Tuning a nanobody against a bacterial O-acetyl-ADP-ribose deacetylase

The target is a bacterial O-acetyl-ADP-ribose deacetylase: MLEACRRLGGCPTGEARLTEGYLLPARYVIHTVGPVWQGGDCGEPALLAACYRNSLALAARQGVASIAFPAISCGVYGYPLEAACALAVTTLRHWLSGCDHPLLEVRLVAFDALALRAYQRALEA

The site is a strand, the loop leading into it and the neighbouring helices. The starting nanobody is: QVQLVESGGGSVQAGGSLRLSCAASGNTSSISAIGWFRQAPGKEREGVAALSRHLGITYYADSVKGRFTVSLDNAKNTVYLQMNSLKPEDTALYYCAANVSLSFIFSAPEGRYDYWGQGTQVTVSA

Computed backbone of the complex, before any changes:
């Protein structure tokens, strides 16, 4: 189990970096390295949660009013969609309820009907 | 697809109390937040309070904090604004509004609310 995690190409740890949005509609872009899914026993849930927490911390430090999240690691990285959406909602709830922050809105962006349904189910739980 | 109807407005003397109601109908399961807004004569509409349905967290503008309370009755799909210790400055047309995005909302930024009621008048006399 632990050896598979060591082989993930330099061990992405849920780091996040902020750059200017340049020509994008957003003022800033936060870059985060999500886990590659290896079956769930390589610390992937903790790493995914760290992506959300570190991104929220950067946004709050920057003083932005709003942030939007895609379904991190659900593309080619293979994180199971239902589990990823549930973890995102749980992580955001805990962080947003547990500290002072300047955020006025946190959005979850669903790119297709499956993701929309998964988020809706997670929010209803 | 969401309709909002405010009620409970009226006239009261300073120091009094009123409770406003916002009855929601239609696709109410899509509502992520209900916000209360007010517009005094000659002023811009301002956010007063909000309730985030998915977090159960409330937000209050500084001018009403400690005096106003937002609550939800899920069985009736109705959000209430309890207004205590009313001041003449609270005189305004009060609106409720709903956000239907996949969002956690922590304030009443007017541009983030998709559906609006017609408003109910609150008048507070000295």
């Amino acid at each position: 189990m632990l050896e598979a995690c060591r082989r993930l190409g330099g061990c992405p740890t849920g780091e996040a970096r902020l750059t200017e949005g340049y020509l994008l509609p957003a003022r800033y872009v936060i870059h985060t390295v999500g886990p590659v899914w290896q079956g769930g026993d390589c610390g992937e849930p903790a790493l995914l949660a760290a992506c959300y927490r570190n991104s929220l911390a950067l946004a709050a430090r920057q003083g932005v009013a709003s942030i939007a999240f895609p379904a991190i690691s659900c593309g080619v990285y293979g994180y199971p969609l239902e589990a990823a959406c549930a973890l995102a909602v749980t992580t955001l709830r805990h962080w947003l309820s547990g500290c002072d922050h300047p955020l006025l809105e946190v959005r979850l962006v669903a790119f297709d009907a499956l993701a929309l349904r998964a988020y809706q189910r997670a929010l209803e739980a | 697809q969401v309709q909002l109807v405010e009620s409970g407005g009226g006239s009261v003397q300073a120091g009094g109390s009123l409770r406003l109601s916002c009855a929601a109908s239609g696709n109410t399961s899509s509502i992520s937040a209900i916000g209360w807004f007010r517009q005094a004569p000659g002023k811009e509409r301002e956010g007063v309070a909000a309730l985030s349905r998915h977090l159960g967290i409330t937000y209050y503008a500084d001018s009403v904090k400690g005096r106003f309370t937002v609550s939800l009755d899920n069985a009736k799909n109705t959000v209430y604004l309890q207004m205590n210790s009313l001041k003449p400055e609270d005189t305004a047309l009060y609106y409720c509004a709903a956000n239907v995005s996949l969002s956690f909302i922590f304030s009443a930024p007017e541009g983030r609310y998709d559906y609006w009621g017609q408003g109910t008048q609150v008048t507070v006399s000295a």

All structures and outcomes here are computed predictions, and none comes from an assay. Numbering is sequential along each chain, not by an antibody scheme.

The binder's CDR3 runs along the strand, with L102, F104 and F106 forming backbone hydrogen bonds to target L108, V106 and L104, respectively. CDR2 meets the helices. Each variant is built on, and compared with, the best design so far, called the reference.

S103H replaces a CDR3 serine that hydrogen-bonds to target E105. Predicted affinity is lower. The variant has no reliable pose, so it is only an inference that the ring is too bulky here.

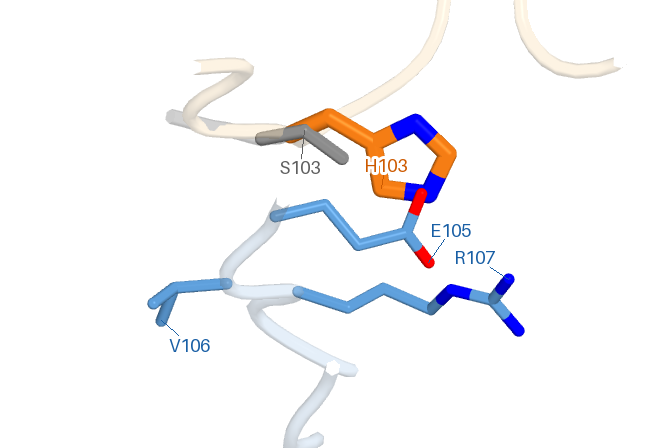
S103H beside target E105, V106 and R107, with the old side chain gray, the new one orange and target residues blue. Dashes in these pictures mark polar contacts in a single prediction; the discussion ignores those that don't recur across predictions.

I57V shortens a CDR2 side chain resting on target S97. Predicted affinity is about the same, and the reference stays. Valine loses the contact, which suggests it contributes little.

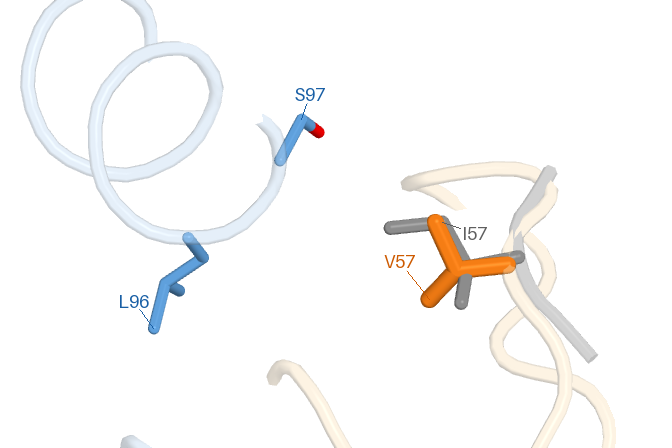
I57V with target L96 and S97.

S103D puts an acid in place of the serine bonded to target E105. This is expected to be a weaker binder. Again no dependable pose emerges. Repulsion from E105 may contribute, but histidine also loses ground, so serine's small size and hydroxyl may be what matters.

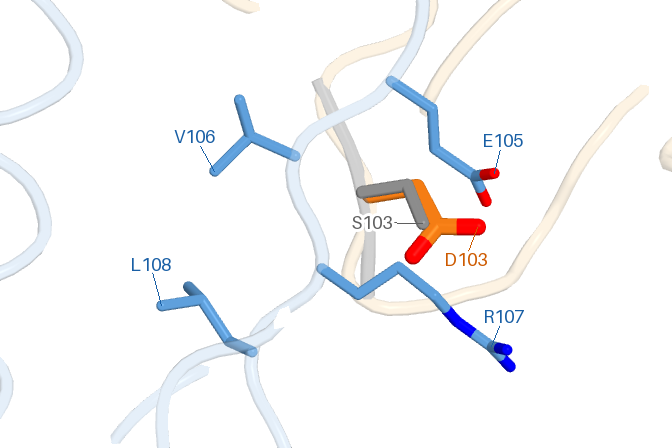
S103D against target E105 through L108.

R112L removes a CDR3 arginine that forms a salt bridge with target E105 and lies near target R107. Predicted affinity is higher, and this becomes the reference. Leucine lies against target L104 and E105, while binder F106 gains contact with target L103. Nonpolar packing and relief from like-charge repulsion probably outweigh the lost bridge.

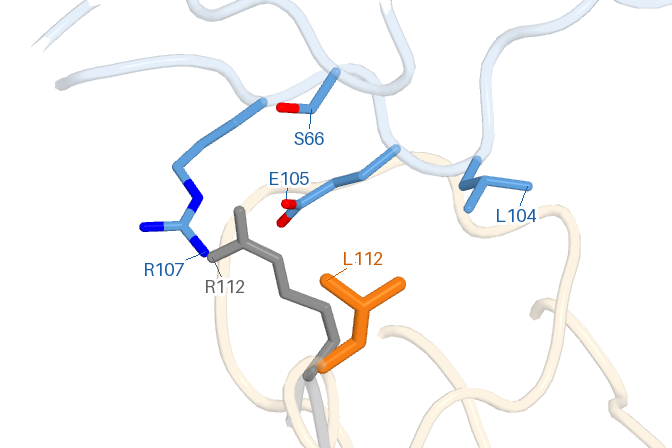
R112L among target L104, E105 and R107.

S29T adds a methyl group to a CDR1 serine that grazes target E124. Expected binding hardly moves, and the edit is dropped. Threonine has no lasting target contact, and a new one between binder S101 and target R107 brings no evident benefit.

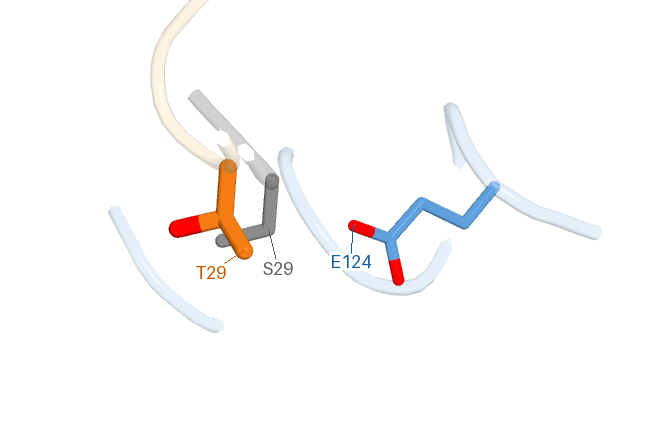
S29T and target E124.

V100T/F106L changes two CDR3 residues. V100 has no steady target contact, while F106 sits against target L96, H101, L103 and L104. The variant is expected to be a stronger binder, and both edits carry forward. T100 still lacks a target partner, and L106 gives up L96 but keeps the loop contacts and backbone bond. Binder L55 now reaches target L96, and binder F104 reaches target V89. The smaller residue may let its neighbours settle closer, but neither edit can be credited alone.

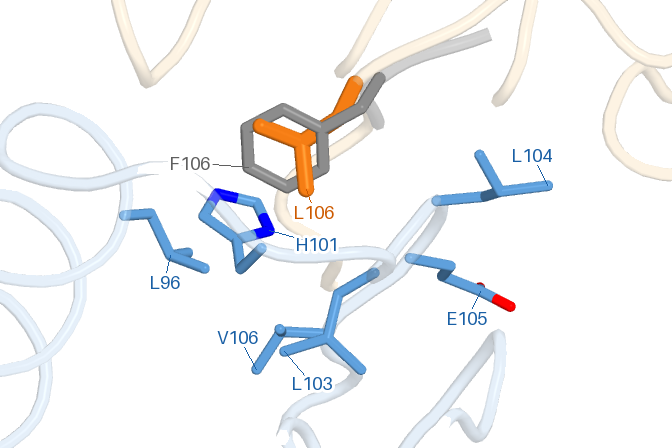
F106L with target L96, H101, L103 and L104.

L102F enlarges a CDR3 leucine nestled against target L108, L116 and Y119. Predicted affinity is far lower. Phenylalanine keeps the backbone bond and still meets L108 and L116, but trades Y119 for target Q120. The rigid ring probably fits this space between strand and helix less well than a branched side chain.

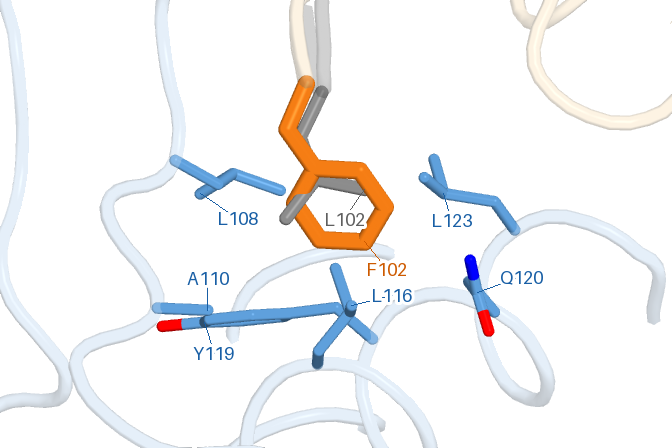
L102F among target L108, L116, Y119 and Q120.

F104L shrinks the CDR3 residue that touches target V89, L92, L96, V106 and L123. The result is expected to be a much weaker binder. Leucine retains the backbone bond but loses V89 and L123, apparently leaving this hydrophobic pocket underfilled. A new contact between binder P109 and target L104 does not compensate.

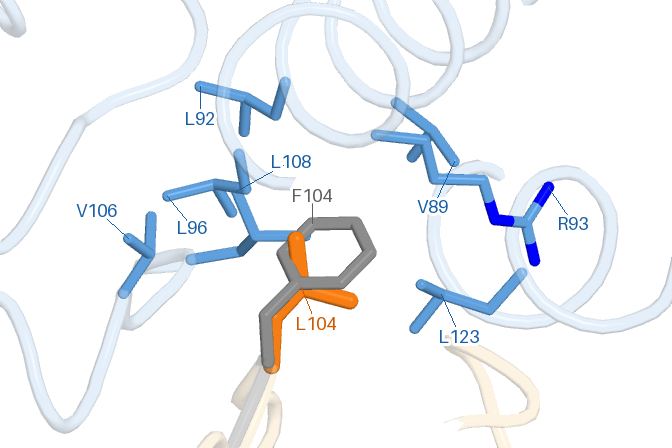
F104L with target V89, L92, L96, V106 and L123.

H54A strips the ring from a CDR2 residue that leans on target L123 and has a backbone hydrogen bond with target R93. Predicted affinity is much lower. No trustworthy pose is available, but the ring's packing may help anchor CDR2 on the helices.

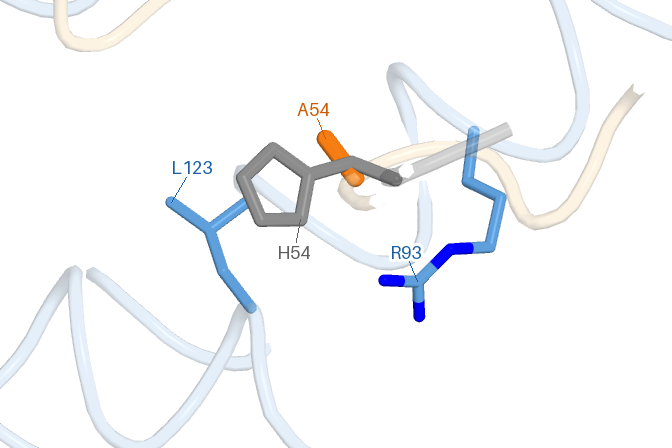
H54A beside target R93 and L123.

P109R replaces a CDR3 proline that only brushes target L104. Predicted affinity is higher, making this the new reference. Arginine rests more fully on L104 and forms no salt bridge with the target. The gain may come from its long aliphatic stem, or from freeing the backbone of proline's constraint.

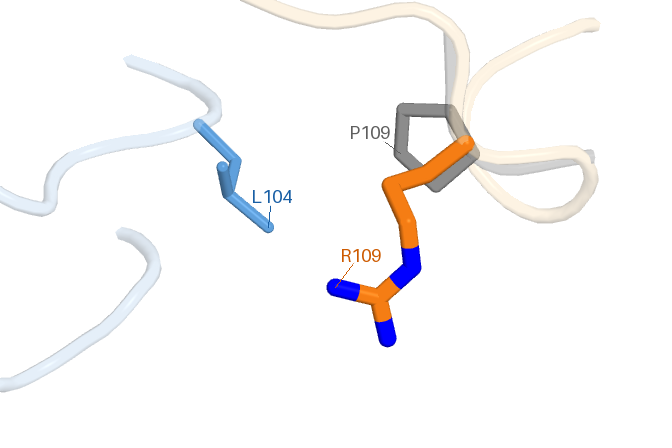
P109R and target L104.

H54Y offers a different ring where binder histidine meets target R93 and L123. Predicted affinity is essentially unchanged, so histidine stays. Tyrosine preserves both interactions, and binder R53 gains a salt bridge with target E124. Taken with the alanine result, this suggests that ring-sized bulk matters more than histidine's particular chemistry.

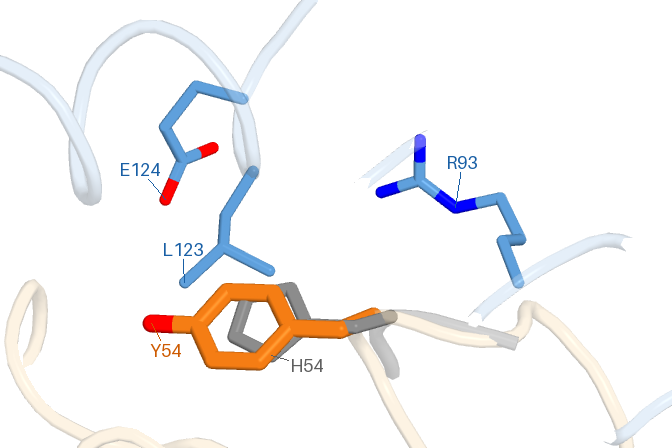
H54Y with target R93, L123 and E124.

S29F puts a large aromatic in place of the CDR1 serine skimming target E124. The variant is expected to bind about as well as the reference and is not kept. Like threonine, phenylalanine finds no steady partner, so this position seems peripheral.

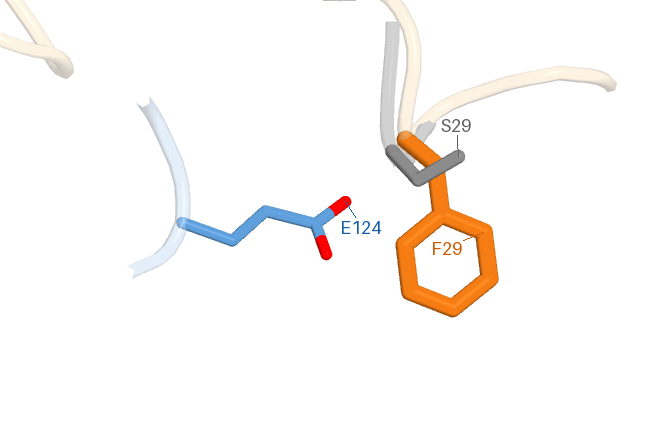
S29F and target E124.

S103N/F104R changes both the serine bonded to target E105 and the phenylalanine seated among target L92, R93, L96, V106 and L123. Predicted affinity is far lower. The binder cannot be placed with confidence. Burying a charge in a hydrophobic pocket is a plausible cause, though losing the serine may also cost something.

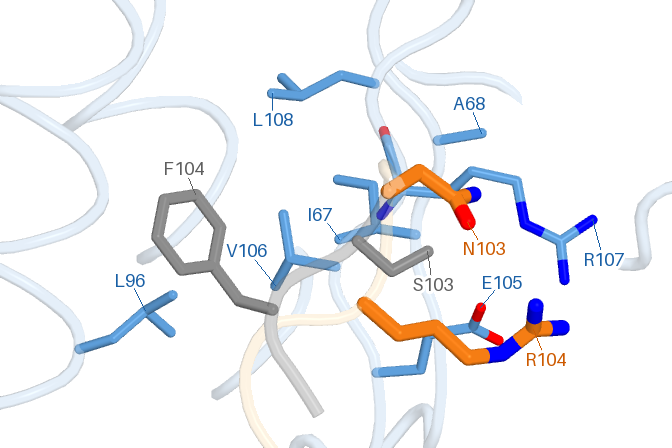
S103N/F104R laid onto the reference pose, with target L96 and E105 through L108.

S103R/I105T alters two CDR3 residues that both touch target E105, the serine through a hydrogen bond. This variant is expected to be a weaker binder. R103 forms a salt bridge with E105 but presses against the positive target R107, while T105 only skims target L104 and E105. Binder F104 adds a contact with target L108. Repulsion, crowding or lost isoleucine packing could each outweigh the gains, and the paired edits leave that open.

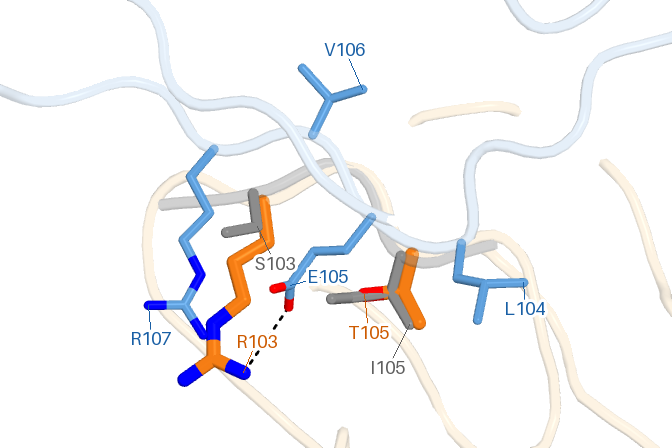
S103R/I105T against target L104 through R107.

I34V trims a CDR1 residue with no persistent target contact. Predicted affinity stays level, and the reference is retained. Valine makes no steady contact either. Binder R53 pairs with target E124 and binder L106 reaches target L96, without apparent benefit.

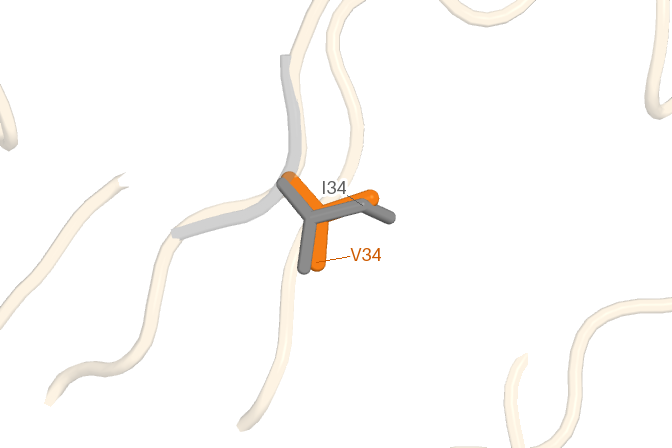
I34V, with no target residue close enough to draw.

The best design overall carries V100T/F106L/P109R/R112L. Its interface is confidently modelled, and it is expected to be a far stronger binder than the start: QVQLVESGGGSVQAGGSLRLSCAASGNTSSISAIGWFRQAPGKEREGVAALSRHLGITYYADSVKGRFTVSLDNAKNTVYLQMNSLKPEDTALYYCAANTSLSFILSAREGLYDYWGQGTQVTVSA

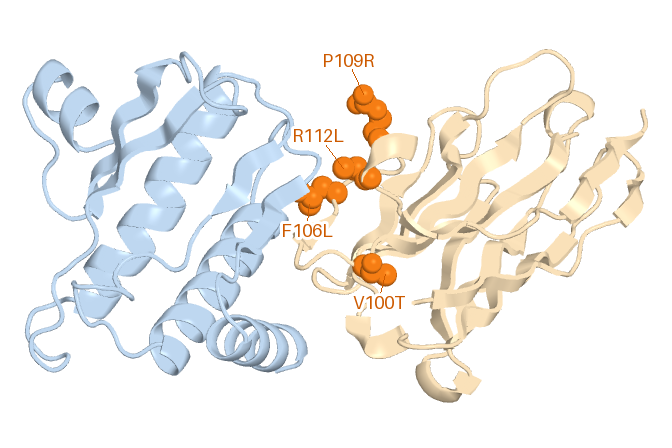
The final complex, with the target pale blue, the binder pale orange and side chains that differ from the start as orange spheres.

The predictions favor a CDR3 that pairs its backbone with the target strand and matches each side chain to the available space. On the binder, that means leucine at 102, phenylalanine in the hydrophobic pocket at 104, and a small serine at 103 bonding to target E105. Leucine at 106 suits the target loop, at least alongside T100, and isoleucine at 105 is a reasonable default. Binder R109 and L112 add packing around target L104. In CDR2, position 54 favors a ring, either histidine or tyrosine, against target L123.

The predictions argue against a ring at binder 102, larger or charged residues at 103, and smaller ones at 54 or 104. They also suggest avoiding charge at 104, and arginines that reach target E105 at the price of approaching target R107. The edits tried at binder 29, 34 and 57 make little predicted difference.